# Editing a nanobody against a Methanohalophilus TPR protein

The surface this nanobody covers is a mostly helical patch of a TPR repeat-containing protein from Methanohalophilus, where an exposed tryptophan and a leucine lie among charged side chains. All structures and binding changes here are computed, and none is measured.

Target: MEGMAAEKWFQLGFHAEYPEDKIRCYSRVLEVEKDSLIWDNEAIALVWTNKGIAHSDLTEYQEAIRCFDHALELDGNNPDIWYNRGIVYS

Starting nanobody: QVQLQESGGGLVQAGGSLRLSCVASGRTFSDALVVWFRQAPGKERKFVAAIDETGSIEAESVKGRFTISRDNAKNTVHLQMNSLKPEDTAVYYCHSDYSVDGEDYWGKGTQVTVSS

Backbone model:
Amino acid sequence: MEGMAAEKWFQLGFHAEYPEDKIRCYSRVLEVEKDSLIWDNEAIALVWTNKGIAHSDLTEYQEAIRCFDHALELDGNNPDIWYNRGIVYS
Amino acid sequence: QVQLQESGGGLVQAGGSLRLSCVASGRTFSDALVVWFRQAPGKERKFVAAIDETGSIEAESVKGRFTISRDNAKNTVHLQMNSLKPEDTAVYYCHSDYSVDGEDYWGKGTQVTVSS
């Protein structure tokens, strides 16, 4: 059931209009999946990446970098994560 | 089949409070994500608050004023609405996604009107 709950929160966040709501939904996904055996590391890294993008949209660049760094801990060879992190420094 | 019924809407002055309820029949809320949406005339339906077995959130636009909660004994989800503003005027819908059967379930909505 945790995997289903996390998926529902992710979809709510993905479709949310405001970055603040996206962040709260994605944070809920991460809380539900904290020690999950259901979602793999690449899926969790995507949630961190999307949360980071939402923080960047709010010009919360320190928080965005922290989110991207979490994603890289899980999926360190993903060029999209590195790209998004690089944009924040530009 | 799941049916959702909202209640508790009405006319209230700005600064007032209302408490909405959503009661489910046919299936329990115990492992469902229940979401309150609202739709003002001529606008798209917008997220207001959500709750499941793991926790809850309220949309940024209503944070600190609205609180979602669940009473499993009554198979009911509530939306406590405080410090109401004219901008909160809308039809409020209860939604539940029991993705096991792939169906979205919506209530018929309850009108909330906040006069200035």

Numbering is sequential along each chain, with no antibody scheme. Initially, the binder's CDR2 meets target Trp9, Arg24 and Arg28, while CDR1 and CDR3 reach target Lys8. Binder framework residues cover target Leu12 and the acidic Glu17, Glu20 and Asp21.

Each variant is made from the best design so far, the incumbent, and compared with it.

## 1. Asp52 to Tyr

Binder Asp52, in CDR2, hydrogen-bonds to target Trp9 and rests against it. The predicted effect of Tyr here is that binding gets much weaker. No reliable pose emerges, perhaps because a bulky ring cannot replace a short polar group beside the indole.

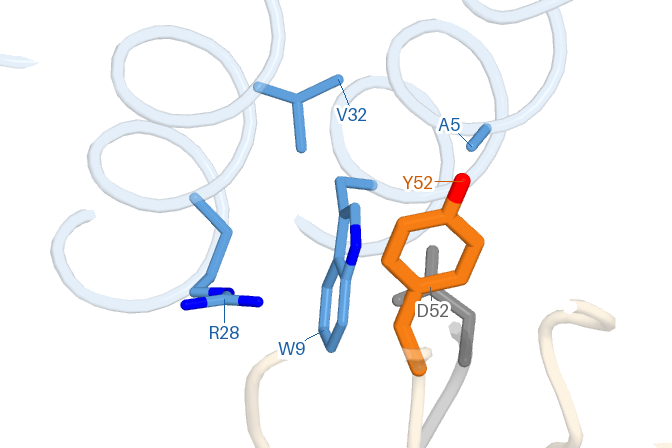
Asp52 to Tyr near target Trp9 and Arg28, with the old side chain gray, the new one orange and target residues blue. The close-ups each come from a single predicted structure, whose polar contacts are dashed; only those that persist from model to model count as bonds in the text.

## 2. Ala50 to Gln, Ala59 to Pro

In CDR2, Ala50 sits against target Trp9, and Ala59 grazes target Asp21 and Arg24. The pair seems to hurt predicted binding badly, leaving the pose uncertain. Gln may crowd Trp9 or Pro may distort the backbone.

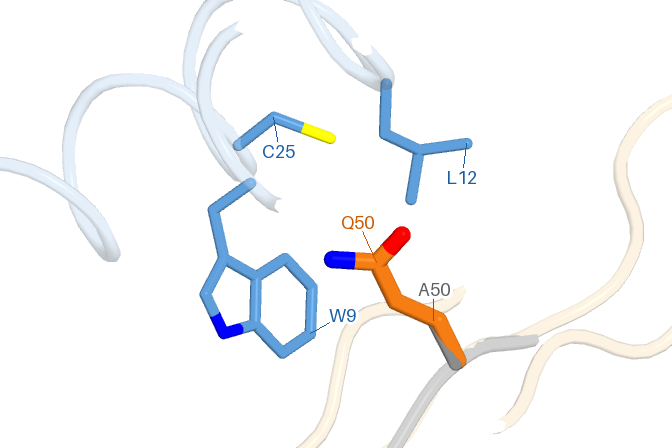
Ala50 to Gln, overlaid on the earlier pose, near target Trp9, Leu12 and Cys25.

## 3. Val100 to Thr

Val100, in CDR3, only brushes target Met4. The model suggests that Thr leaves affinity about where it was. It makes no lasting contact, and so peripheral a position probably has little to lose.

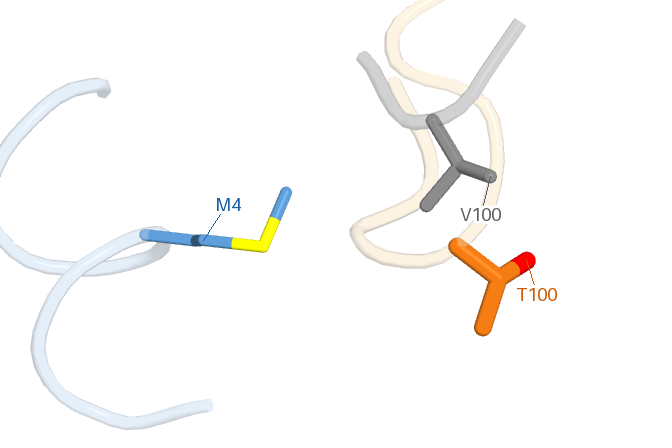
Val100 to Thr beside target Met4.

## 4. Ala50 to Trp, Asp52 to Ile

Both original binder residues touch target Trp9, Asp52 with a hydrogen bond. This change sharply decreases predicted affinity, and the binder cannot be placed with confidence. Trp needs far more room than Ala, and Ile's side chain cannot hydrogen-bond, so either could be responsible.

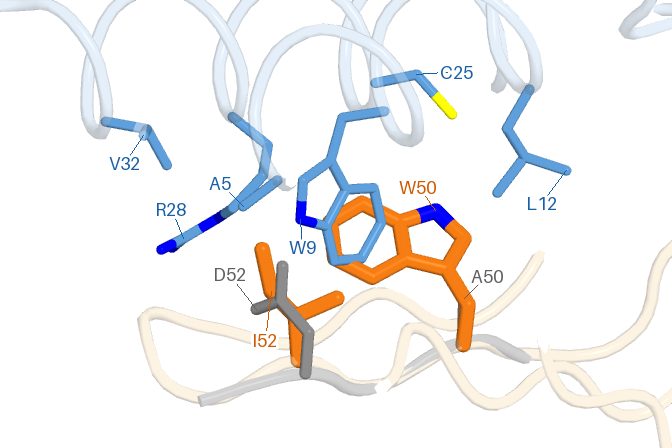
Ala50 to Trp and Asp52 to Ile, overlaid on the earlier pose, around target Trp9, Leu12 and Arg28.

## 5. Asp52 to Ser, Ile57 to Met, Asp97 to Pro

Asp52 bonds to target Trp9, Ile57 of CDR2 lies against target Trp9 and Arg24, and Asp97 of CDR3 makes a backbone hydrogen bond with target Lys8. After these edits, expected affinity is far lower, with no dependable pose. Losing Asp52 is a recurring suspect, although Pro could also reshape CDR3.

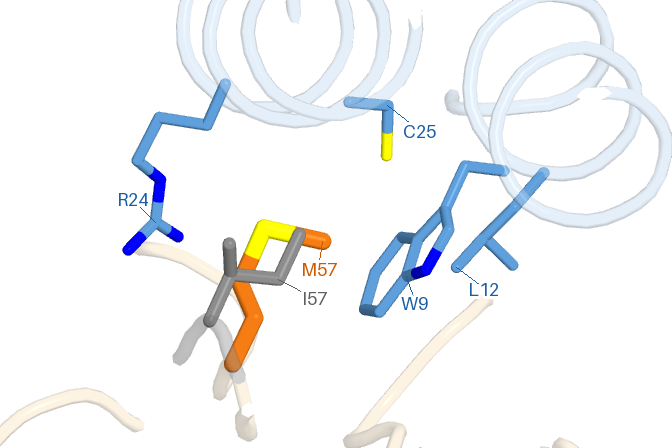
Ile57 to Met among target Trp9, Leu12, Arg24 and Cys25.

## 6. Ile57 to Arg

Ile57 provides a hydrophobic contact with target Trp9 and Arg24. Relative to the incumbent, Arg greatly weakens the modelled association. The pose is unresolved, but placing a positive charge beside target Arg24 is a plausible cause.

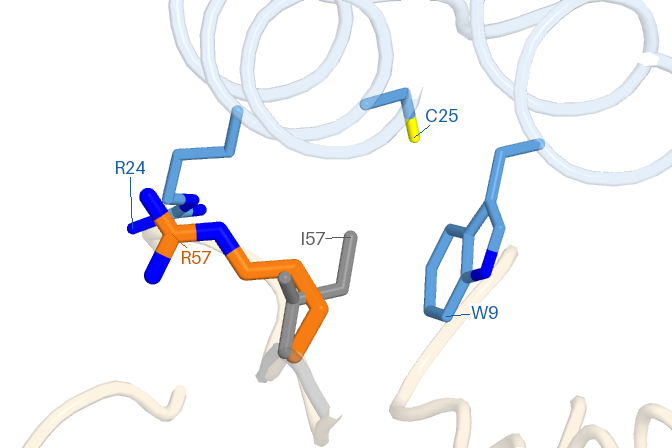
Ile57 to Arg, overlaid on the earlier pose, near target Trp9, Arg24 and Cys25.

## 7. Thr54 to Gln, Ser56 to Thr, Ile57 to Phe

Within CDR2, Thr54 has a backbone hydrogen bond with target Arg28, Ser56 has no regular partner, and Ile57 touches target Trp9 and Arg24. The expected effect is that binding gets neither stronger nor weaker.

Gln54 lies against target Arg28 and Glu31, Thr56 skims both arginines, and Phe57 extends the Ile contacts to target Asp21 and Cys25. Binder Asp52 also gains a salt bridge to Arg28. Position 57 apparently accepts a larger hydrophobe in this combination, though the extra contacts bring no net benefit.

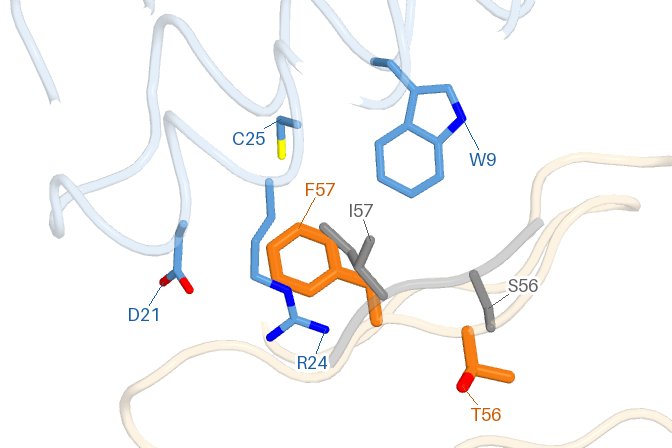
Ile57 to Phe and Ser56 to Thr near target Trp9, Asp21, Arg24 and Cys25.

## 8. Glu58 to Gln, Asp97 to Asn

Glu58, in CDR2, and Asp97 make backbone hydrogen bonds with target Arg24 and Lys8, respectively. Swapping these acids for amides seems not to matter for predicted binding. Gln58 grazes target Asp21 and Arg24, while Asn97 still rests on Lys8. Neither charge appears essential.

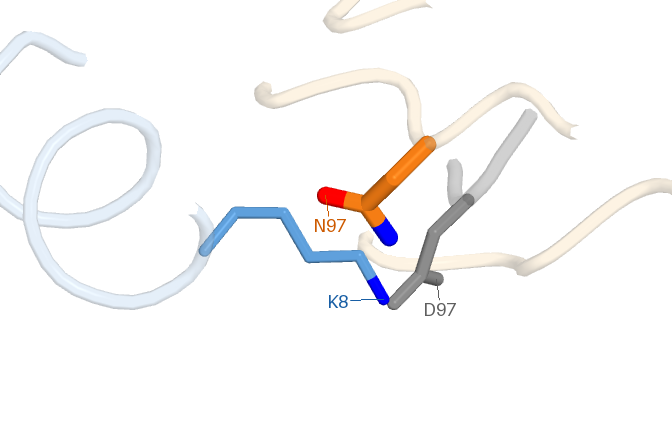
Asp97 to Asn beside target Lys8.

## 9. Asp31 to Leu, Ser56 to Leu

Asp31, in CDR1, lightly touches target Met1 and Lys8, while Ser56 has no consistent contact. The model suggests essentially unchanged affinity. Leu31 engages nothing steadily and Leu56 just reaches target Trp9, so the added hydrophobic surface probably stays exposed.

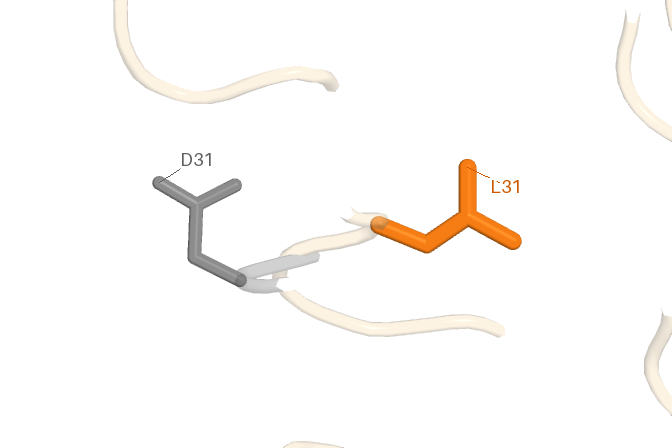
Asp31 to Leu, with the old binder overlaid on the new pose and no target residue close enough to draw.

## 10. Asp97 to Phe, Ser99 to Ala, Val100 to Thr

In CDR3, Asp97 bonds through its backbone to target Lys8, Ser99 brushes target Met4 and Lys8, and Val100 brushes Met4. The change increases predicted affinity, and this variant becomes the incumbent.

Phe97 lies against Met4 and Lys8, Ala99 meets target Ala5, and Thr100 skims target Met1. Binder His95 gains a hydrogen bond to Lys8 and Asp52 a salt bridge to target Arg28. The Asp52 hydrogen bond to target Trp9 drops out, as do framework contacts with target Leu12 and Glu17.

Nonpolar packing on Met4, Ala5 and the lysine's hydrocarbon stem may explain the gain. Thr100 was neutral alone, which points toward positions 97 and 99 without separating them.

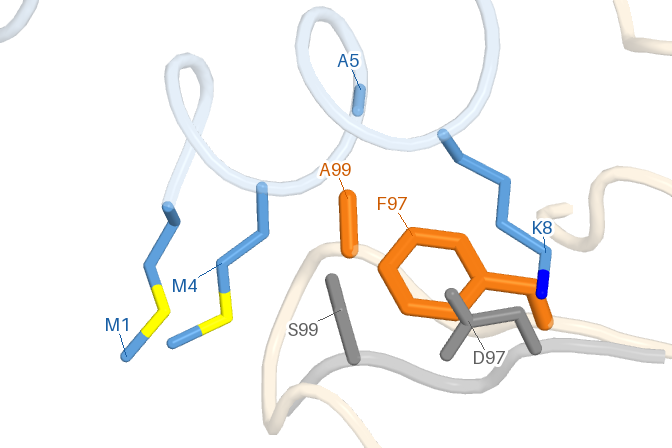
Asp97 to Phe and Ser99 to Ala near target Met1, Met4, Ala5 and Lys8, with the old binder overlaid on the new pose.

## 11. Asp52 to Asn

Asp52 now forms a salt bridge with target Arg28. After the edit, computed affinity is lower. Asn makes only glancing contact with target Trp9 and Arg28. Since it keeps the size of Asp, the negative charge probably matters, consistent with every earlier substitution here.

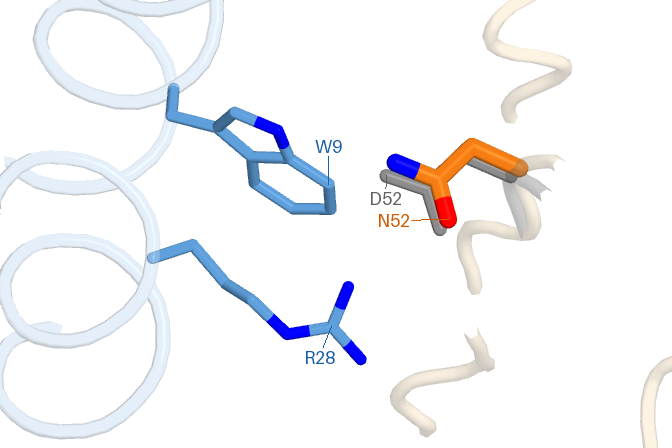
Asp52 to Asn near target Trp9 and Arg28.

## 12. Thr54 to Ser, Glu58 to Met

Thr54 hydrogen-bonds to target Arg28, and the Glu58 backbone to target Arg24. Relative to the incumbent, the pair weakens the modelled association. Ser54 keeps its bond, Met58 only grazes target Asp21 and Arg24, and binder Glu60 loses contact with target Tyr18. Gln58 gave up the same backbone bond without a net penalty, so the contacts do not clearly explain this result.

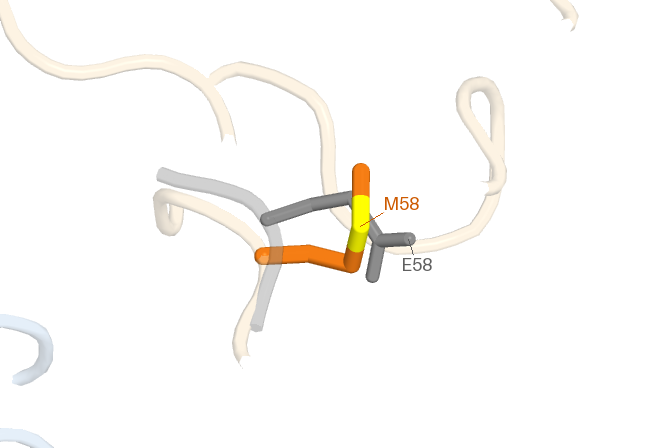
Glu58 to Met, with no target residue near enough to show.

## 13. Ala59 to Pro, Phe97 to Leu, Thr100 to Ser

Ala59 skims target Asp21 and Arg24, Phe97 covers target Met4 and Lys8, and Thr100 brushes target Met1. The predicted effect of these edits is that binding gets weaker.

Pro59 and Ser100 keep those light contacts, but Leu97 holds only Lys8. Binder His95 loses Lys8 and Ala99 loses target Ala5, although binder Phe47 and Asp52 gain contacts. A looser CDR3 is a reasonable explanation, but Pro59 may contribute.

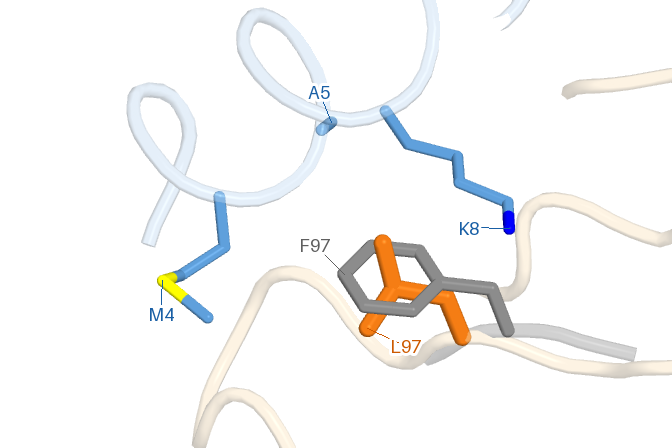
Phe97 to Leu near target Met4, Ala5 and Lys8.

## 14. Gly55 to Val

Gly55, in CDR2, has no persistent contact with the target. Val seems to help predicted binding and is carried into the new incumbent.

It nestles against target Trp9 and Arg28, and binder Asp52 recovers its hydrogen bond to Trp9. Filling this space apparently outweighs the lost hydrogen bonds from binder Thr54 to Arg28 and His95 to target Lys8.

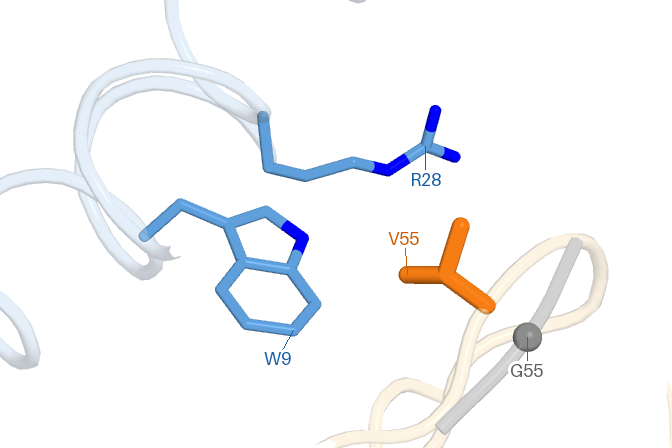
Gly55 to Val against target Trp9 and Arg28.

## 15. Leu33 to Ile, Ala59 to Ile

Leu33, in CDR1, rests on target Trp9, while Ala59 just reaches target Asp21 and Arg24. The model suggests higher affinity, so both edits join the incumbent.

Ile33 spans target Ala5, Lys8 and Trp9, and Ile59 settles against Asp21. Binder His95 regains its bond to Lys8, and binder Phe47 trades Asp21 for target Cys25. A closer fit probably helps, though neither edit is tested alone.

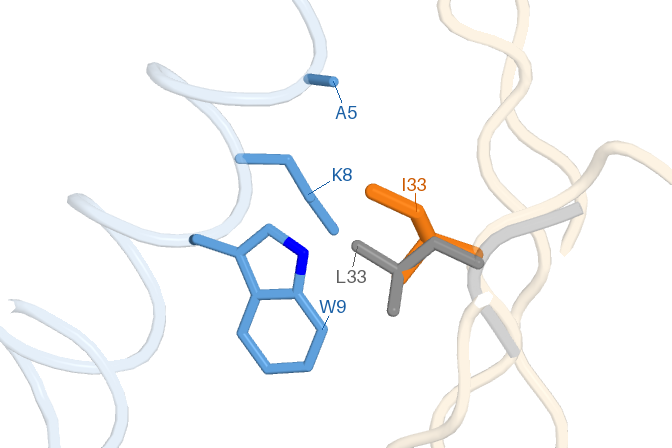
Leu33 to Ile beside target Ala5, Lys8 and Trp9.

## 16. Val35 to Ser

Val35, at the end of CDR1, sits against target Leu12. Ser greatly decreases predicted affinity. It hardly reaches Leu12, and the contacts of binder Phe47 with target Cys25 and binder His95 with target Lys8 disappear. A smaller, polar side chain probably leaves a gap in the hydrophobic packing.

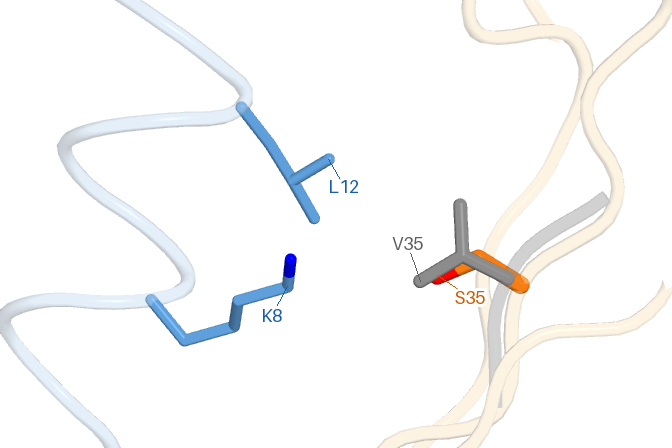
Val35 to Ser near target Lys8 and Leu12.

## What this target wants

The best design overall is variant 15, carrying Ile33, Val55, Ile59, Phe97, Ala99 and Thr100. It has a confidently modelled interface and is predicted to bind much better than the start.

Final nanobody: QVQLQESGGGLVQAGGSLRLSCVASGRTFSDAIVVWFRQAPGKERKFVAAIDETVSIEIESVKGRFTISRDNAKNTVHLQMNSLKPEDTAVYYCHSFYATDGEDYWGKGTQVTVSS

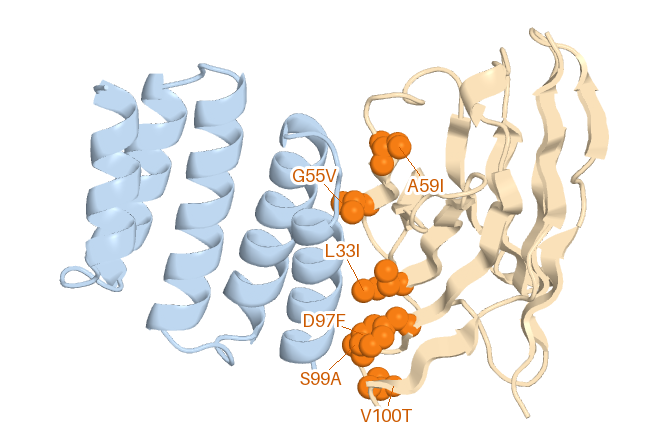
The final complex, with the target pale blue, the binder pale orange and side chains that differ from the start as orange spheres.

The predictions favor surrounding target Trp9 with compact nonpolar binder residues: Ile33, Ala50, Val55 and Ile57. They also favor Val35 on target Leu12, and Asp52 where it can reach both Trp9 and target Arg28. Phe97 and Ala99 appear to suit the target's Met4, Ala5 and Lys8 patch, though their support, like that for Ile33 and Ile59, comes from combined edits. Binder Lys46, Phe47, Glu60 and His95 supply further contacts but are never varied.

The predictions argue against removing the charge at binder position 52, placing Arg at 57, or putting a small polar residue at 35. Enlarging Ala50 looks risky, although it is only tried alongside other edits. Hydrophobic side chains appear to pay off where they fit against the target, and show no benefit at the peripheral positions 31 and 56.